Redesigning a minibinder against malate dehydrogenase

A phenylalanine on a helix marked the middle of this site on malate dehydrogenase from Pseudoduganella aquatica, with leucines around it and charged side chains farther out. The starting design, an 80-residue minibinder, laid its strands across that surface. All structures and outcomes here were computed, so any effect on binding is a prediction and not a measurement.

Target sequence: MDTPPLPASGQGNVEHLDFLRNLLLNFHQFAMQLRHRHGQRDPVTIEDEYDVQDLLHALLRLKFTDIRPEEYVPSYASKCSRTDFYLPALKTFIEVKKTRDTLRTKELSDQLIIDITRYRAHPGCSRLICFVYDPDGLIQNPAGIESDLNSDSDGFEVLVVIQPQR

Starting binder: ELLERFEGFKEVEINGKSYYVAYAEIEFKGEKYILALAYHIEEKTLYIFAAPKDEIDELIDAVMKEFNITREEFDKYFLQ

Computed backbone of the complex, before any changes:
Amino acid sequence: MDTPPLPASGQGNVEHLDFLRNLLLNFHQFAMQLRHRHGQRDPVTIEDEYDVQDLLHALLRLKFTDIRPEEYVPSYASKCSRTDFYLPALKTFIEVKKTRDTLRTKELSDQLIIDITRYRAHPGCSRLICFVYDPDGLIQNPAGIESDLNSDSDGFEVLVVIQPQR
Amino acid sequence: ELLERFEGFKEVEINGKSYYVAYAEIEFKGEKYILALAYHIEEKTLYIFAAPKDEIDELIDAVMKEFNITREEFDKYFLQ
């Protein structure tokens, strides 16, 4: 009796990855629902990248059981580096940025390139997701940045997600 | 904290389409929110609905309108 071959791909991880991508694509619409004024209370807003991290963390727990903030990435060049999140189920690191007056297109592009270079050199990294929250529309040509930086080669995938896009 | 962790999505069929759905509570900036999630399996499209925990009628109405379902169906799919 022949045993059927084990799946050659991470089919279950694709479902988890697709969920994650959709979560990021819908993040702004979700954040706007939180900003809606209800009754007499003030709206809750996303003000900095720590707010983005905290909200994303809460949403990730809806699907992922093992989420490792701040601890997995050893430093290069004698600096301690912390990732925002590592998801072992997907072998994926997530870096979060929120645009502001001092982090617009040029500064963002520079930081993304630095992050990609750092994570590409990391021996345990199969994927880097860079989530950029740009609620004020400060990024010029976000789709162009995504197209320029996204890649999947040599066992290392880069996925830049800049949201919202106009 | 594992209190916000839950046992995952359940599979339901809504109007002939298969979804993974979930009904959850999160806390953000000291406020509690209720979420209803529906992930369309074939189209790979995620719907997220949210409202403050003490104002969930807006969430329920939005879900009912999006999927063209009754309140009884909402309760069956998301709460049971």
């Amino acid at each position: 009796m022949d045993t059927p071959p084990l799946p050659a791909s991470g089919q279950g991880n694709v479902e988890h990855l697709d969920f994650l991508r959709n979560l990021l694509l819908n993040f702004h619409q979700f954040a706007m629902q939180l900003r809606h004024r209800h009754g007499q209370r003030d709206p809750v807003t996303i003000e900095d990248e720590y707010d983005v991290q905290d909200l994303l963390h809460a949403l990730l727990r809806l699907k992922f059981t093992d989420i490792r903030p701040e601890e997995y990435v050893p430093s290069y060049a004698s600096k301690c580096s912390r990732t925002d999140f590592y998801l072992p189920a997907l072998k994926t690191f997530i870096e979060v940025k929120k645009t502001r007056d001092t982090l617009r297109t040029k500064e963002l592009s520079d930081q993304l390139i630095i992050d990609i270079t750092r994570y590409r050199a990391h021996p345990g990294c199969s994927r880097l997701i860079c989530f950029v929250y740009d609620p004020d529309g400060l990024i010029q040509n976000p789709a162009g940045i995504e197209s320029d930086l996204n890649s999947d080669s040599d066992g290392f995938e880069v996925l830049v997600v800049i949201q919202p896009q106009r | 904290e594992l209190l916000e962790r839950f046992e995952g999505f359940k599979e339901v069929e809504i109007n002939g389409k298969s979804y993974y759905v979930a009904y959850a509570e999160i806390e953000f900036k000291g406020e509690k929110y209720i979420l209803a999630l529906a992930y369309h399996i074939e189209e790979k499209t995620l719907y997220i609905f949210a409202a403050p925990k003490d104002e969930i009628d807006e969430l329920i109405d939005a879900v009912m309108k999006e999927f063209n379902i009754t309140r009884e169906e909402f309760d069956k799919y998301f709460l049971q």

Each round changed the template, meaning the best design so far, and was judged against it. All changes were in the binder.

Round 1. F6L and I26V shortened a loop residue resting on target L62 and a strand residue resting on target A58. The variant came out far behind in the prediction. The pose shifted, L6 only grazed target H16 and K63, and V26 hardly reached A58. Lost hydrophobic packing at either position could explain it.

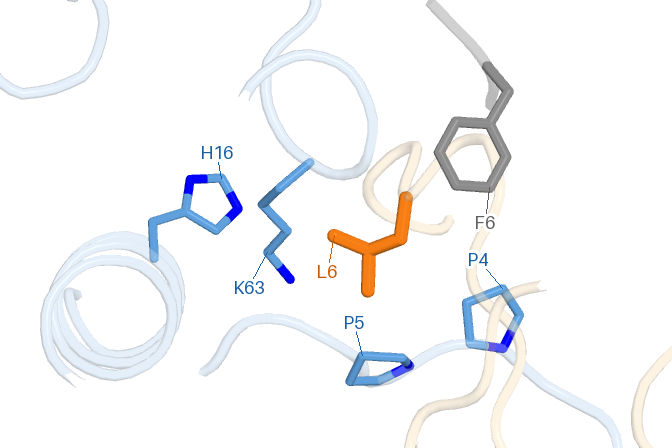
F6L near target H16 and K63, with the old side chain in gray, the new one in orange and target residues in blue. Only one of the repeated predictions is pictured each time, with dashes for its possible hydrogen bonds; a bond that most other predictions lack is treated as absent in the text.

Round 2. E4D altered a loop residue that brushed target A58 and R61, while I48K replaced a strand residue that packed on target F30 and made a backbone hydrogen bond to Q33. The prediction put this pair far behind, with no reliable binding pose. Burying a lysine charge beside F30 seemed the likelier cause.

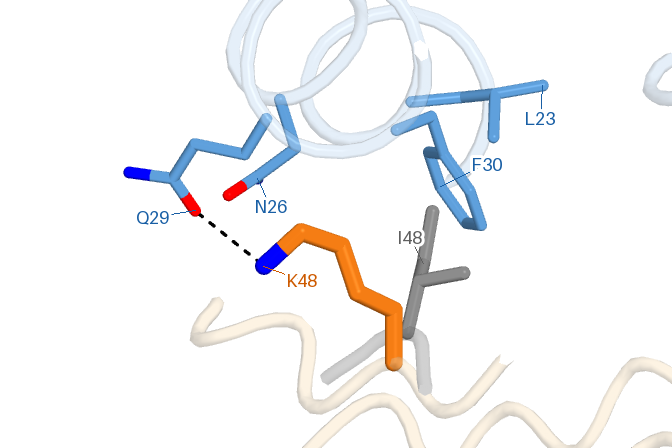
I48K with target L23, N26, Q29 and F30.

Round 3. F28K was paired with A50T. Binder F28 filled a pocket of target L34, V44, I46, D51, D54 and L55, and binder A50 lay against target F30, its backbone bonded to Q33. This design also fell far behind and could not be placed confidently. Lysine probably replaced the ring poorly, though threonine may have crowded F30 too.

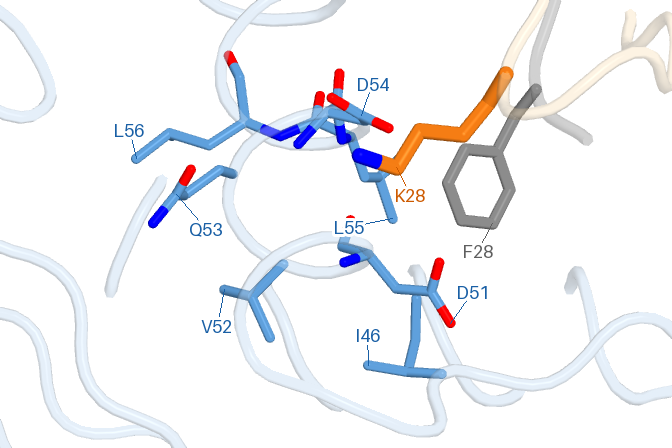
F28K overlaid on the template's pose, near target I46, D51, D54 and L55.

Round 4. Y20R changed a strand residue just touching target E15, and E55L a loop residue lying on target H38. Together they came out behind. In a shifted pose, R20 found no lasting partner, while binder L55 packed on target H38 and R41. Removing an acid near that arginine may have cost more than the packing returned.

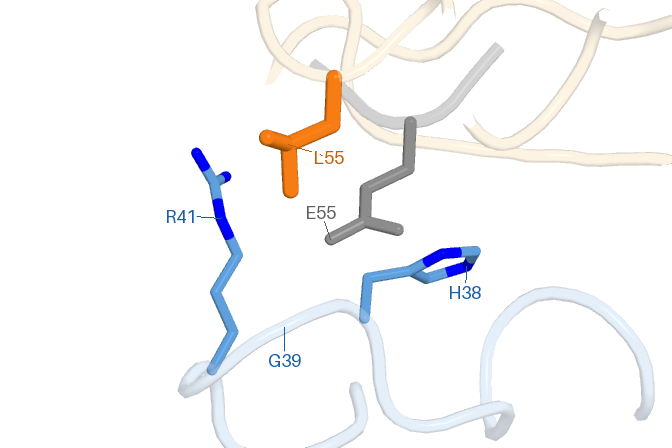
E55L with target H38, G39 and R41.

Round 5. E1W replaced a terminal residue that skimmed target R61, and E31D shortened the strand residue salt-bridged to target R41. The prediction left the variant behind the template. The binder shifted, W1 made no consistent contact, and D31 only brushed target R41 and V44. Aspartate kept the charge but apparently lacked the reach.

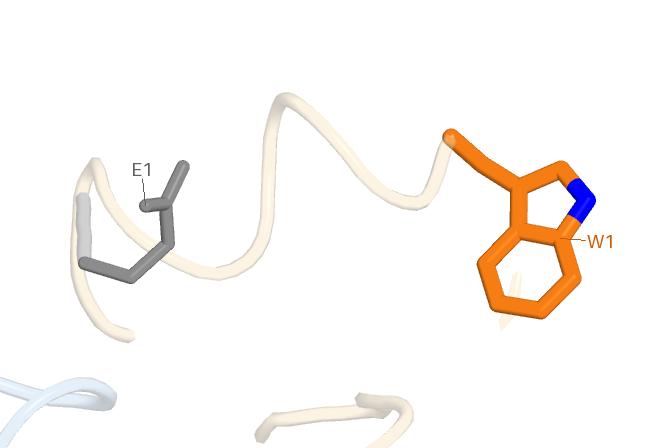
E1W, with no target residue close enough to be drawn.

Round 6. K29H came with A50Y, a change at the alanine against target F30. Binder K29, in a loop, had packed on target V44 and D51, bonded to the T45 backbone and formed salt bridges with E47 and D51. The result was far behind, without a trustworthy pose. Histidine would struggle to keep those salt bridges, and tyrosine may have been too bulky.

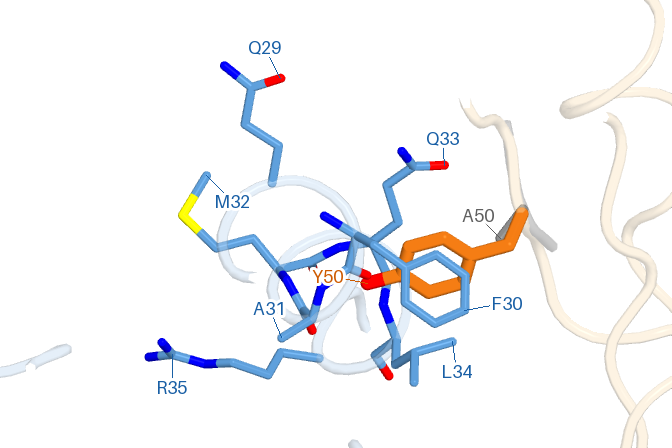
A50Y overlaid on the template's pose, near target F30, Q33 and L34.

Round 7. E4Q and A24G changed residues with only glancing contacts, the first with target A58 and R61, the second with L62. They came out far behind in the prediction. Q4 still grazed R61, G24 lost touch, and binder Y39 settled on target N22. These contacts hardly explained the drop, although glycine may have loosened its strand.

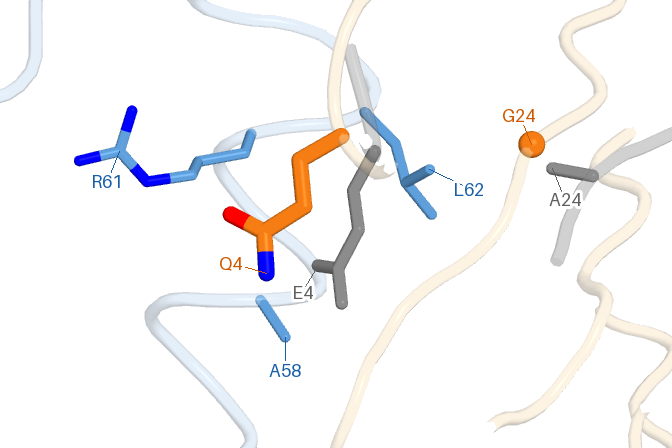
E4Q and A24G with target A58, R61 and L62.

Round 8. F9Y added a hydroxyl to a loop ring packed on target F19 and K63, and A50H enlarged the residue against target F30. The pair finished far behind. The pose moved, Y9 lost F19, and H50 pressed on target F30, Q33 and L34. Despite new packing on target R61 and L62, the binder lost the R41 salt bridge, the I48 backbone bond to Q33 and the P52 contact with H38. Histidine may have pushed its strand away.

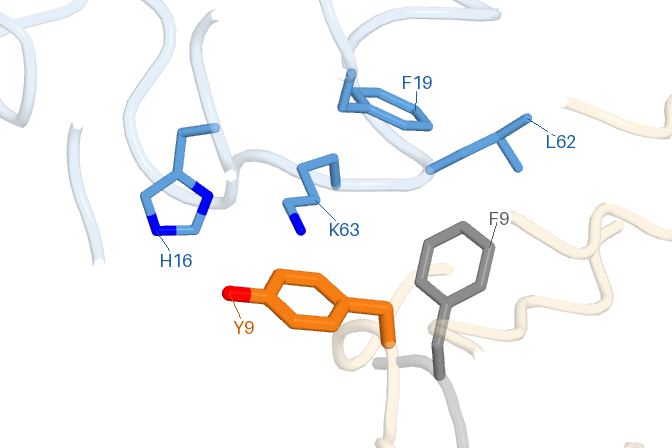
F9Y with target H16, F19, L62 and K63.

Round 9. E31Q neutralized the partner of target R41, and Y39F removed a hydroxyl from a strand residue that scarcely met target D18 and N22. This variant came out ahead in the prediction and became the template. Q31 traded its salt bridge for packing on target V44, F39 packed on D18 and N22, and binder L37 gained target F19. The ring perhaps sat closer without its hydroxyl, but neither change was tested alone.

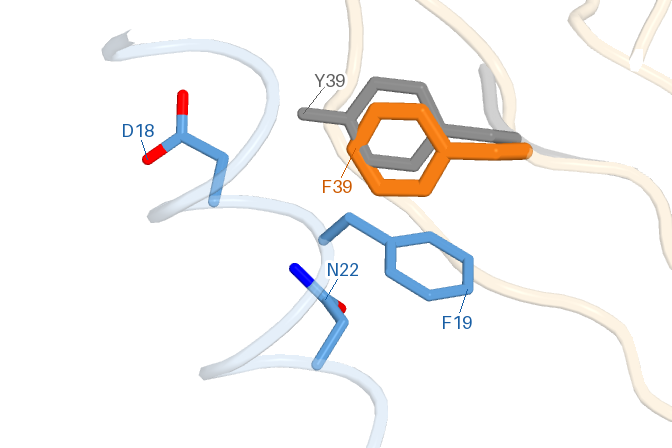
Y39F with target D18, F19 and N22.

Round 10. L35A trimmed a strand residue on target F30. K44R replaced a strand lysine that packed and paired with target D18 and bonded through its backbone to N22. The prediction placed the pair ahead, and both were carried forward. Binder R44 kept those interactions and added target V14 and E15, while A35 still met F30. As the pose shifted, binder I26 reached F30, binder F6 moved from target L62 to E15 and F19, and binder P52 left H38. Arginine's broader tip, the room freed by alanine, or both may have helped.

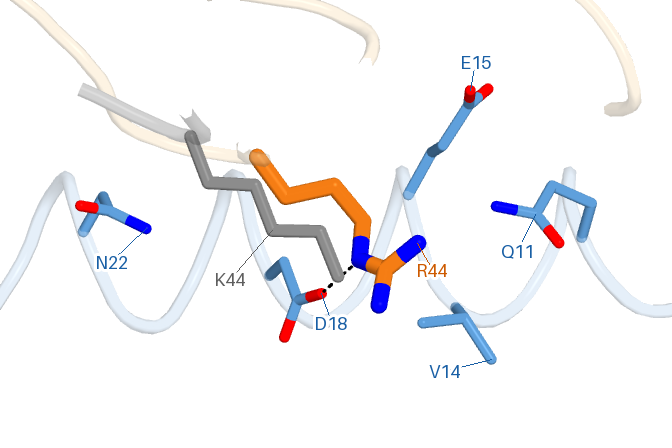
K44R with target V14, E15, D18 and N22.

Round 11. Q31E reverted the glutamine lying on target V44, and I48M replaced the isoleucine now packed on target N26 and F30. The design came out ahead and took over as template. E31 regained target R41, and M48 reached target L23, F30 and L59 while keeping its backbone bond to Q33. Binder L46 added a backbone bond to N26, though contacts from binder P52 to target L34 and binder D54 to target H36 were lost. Flexible methionine plausibly reached deeper into the hydrophobic patch, but the restored salt bridge could share the credit.

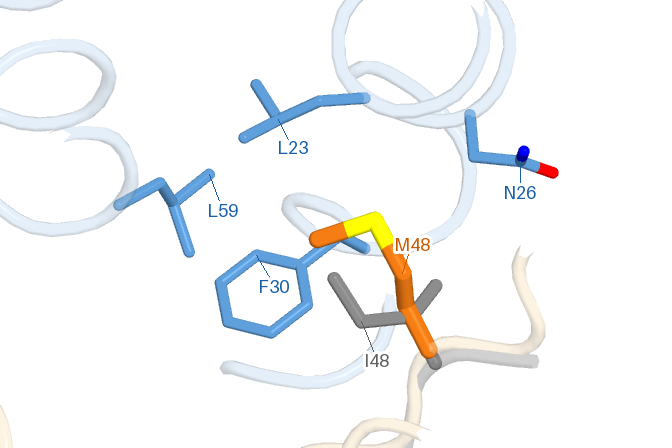
I48M with target L23, N26, F30 and L59.

Round 12. R5Y, in a loop, and V21T, in a strand, changed residues with no regular target contact. The variant came out about level, so the template stayed. Neither new side chain engaged the target, which probably explained the tie, although binder P52 picked up target L34.

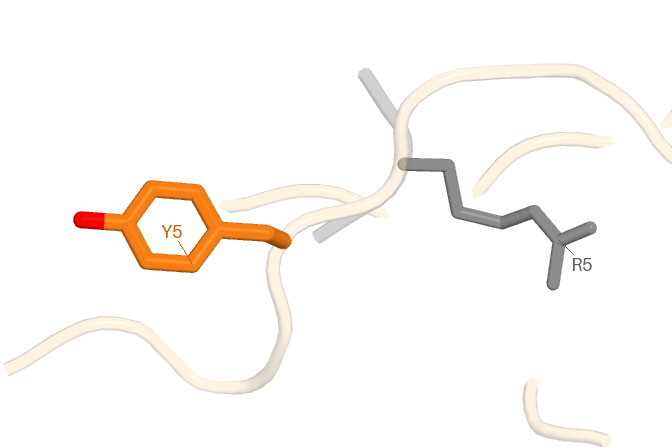
R5Y, with no target residue near enough to show.

Round 13. R5Y was tried with A22L, at another strand position clear of the target. The prediction was again about even, and neither change was kept. Y5 now packed on target G12 and hydrogen-bonded to E15, binder L22 met target L62, and binder P52 met L34 and R35. These additions at the rim evidently counted for little.

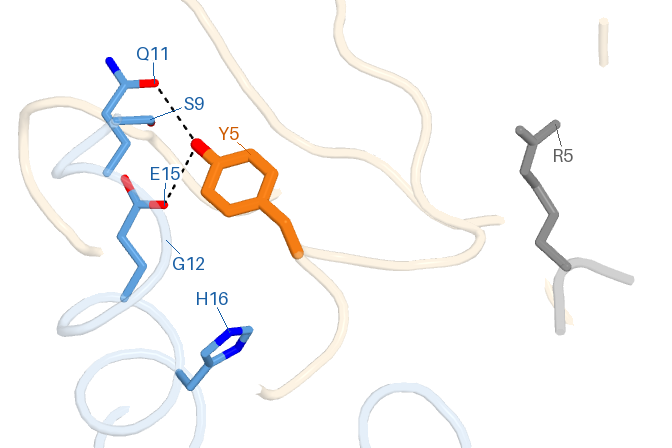
R5Y with target G12, E15 and H16.

Round 14. F39V removed the ring packed on target D18 and F19, and A51I enlarged a strand residue without lasting target contact. The variant landed far behind, with no dependable pose. Valine was probably too short to cover that helix, though isoleucine might have disturbed the binder's own packing.

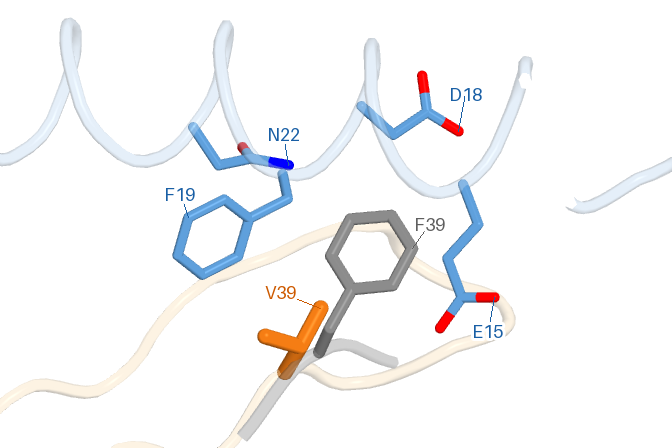
F39V with target E15, D18, F19 and N22.

Round 15. F28V shrank the ring in the pocket around target L34 and L55, and R44G removed the side chain engaging target V14 and D18. They came out behind in the prediction. V28 held only L34 and L55, and G44 only its backbone bond to target N22. New hydrogen bonds from binder K29 to target D54 and binder Y33 to target L34 apparently could not offset the losses.

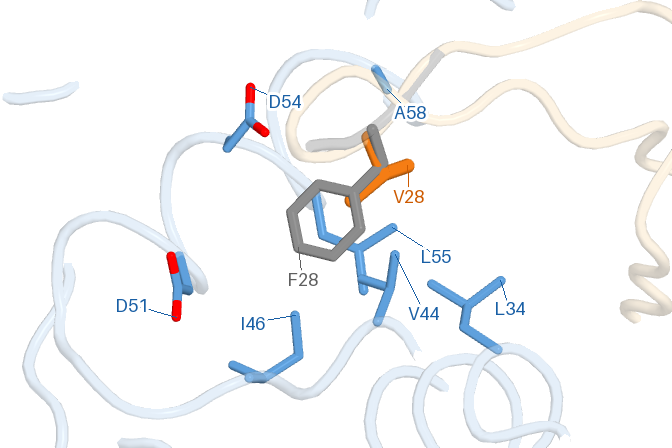
F28V with target L34, V44, I46, D51, D54 and L55.

Round 16. F28E put an acid in place of the same pocket-filling ring, and A51S changed an alanine clear of the target. The prediction had this design far behind and gave no credible pose. Glutamate probably suffered both from burial and from repulsion by target D51 and D54.

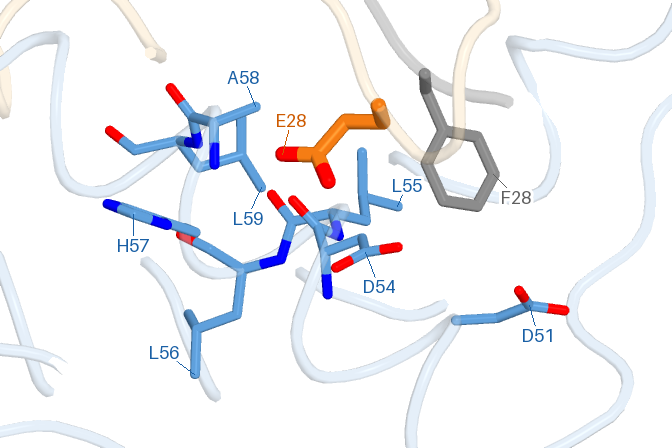
F28E overlaid on the template's pose, near target D51, D54, L55 and A58.

Round 17. R44L replaced the partner of target D18, and M48R the methionine against target L23, F30 and L59. This pair came out far behind, its placement unresolved. Leucine could form no salt bridge, and arginine, like lysine earlier, likely brought charge into a hydrophobic patch.

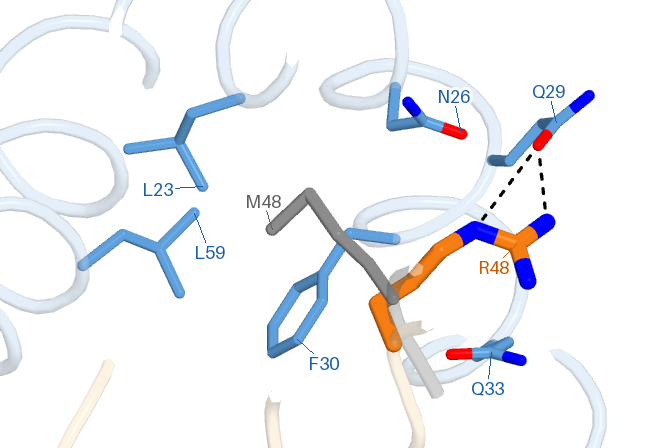
M48R with target L23, N26, F30 and L59.

The best design was the template from round 11, which differed from the start by L35A, Y39F, K44R and I48M. It came out far ahead of the starting binder in the prediction, with a confidently modelled interface.

Final binder: ELLERFEGFKEVEINGKSYYVAYAEIEFKGEKYIAALAFHIEERTLYMFAAPKDEIDELIDAVMKEFNITREEFDKYFLQ

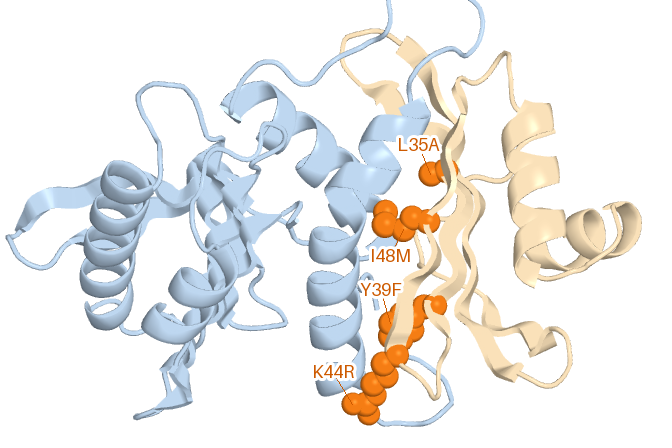
The final complex, with the target in pale blue, the binder in pale orange and side chains that differ from the start as orange spheres.

Since changes always came in pairs, preferences at single positions remained inferences. At the center, the predictions favored a hydrophobic cover for target F30: methionine at binder position 48, isoleucine at 26 and alanine at 35 and 50. They favored phenylalanine at binder 28 for the pocket around target L34 and L55, and a cluster of binder F9, L37, F39 and L46 around target F19. The strand carrying binder positions 44 to 50 was held by backbone bonds to target N22, N26 and Q33.

Around that core, the favored designs had long, complementary charges: binder R44 for target D18, binder K29 for target D51, and binder E31 and D54 for target R41, although glutamine at 31 was tolerated. The predictions argued against charge at binder 28 or 48, anything larger than alanine at 50, small side chains at 28 or 39, and giving up the positive charge at 29 or 44. Extra contacts from binder 5 and 22 brought no clear predicted gain.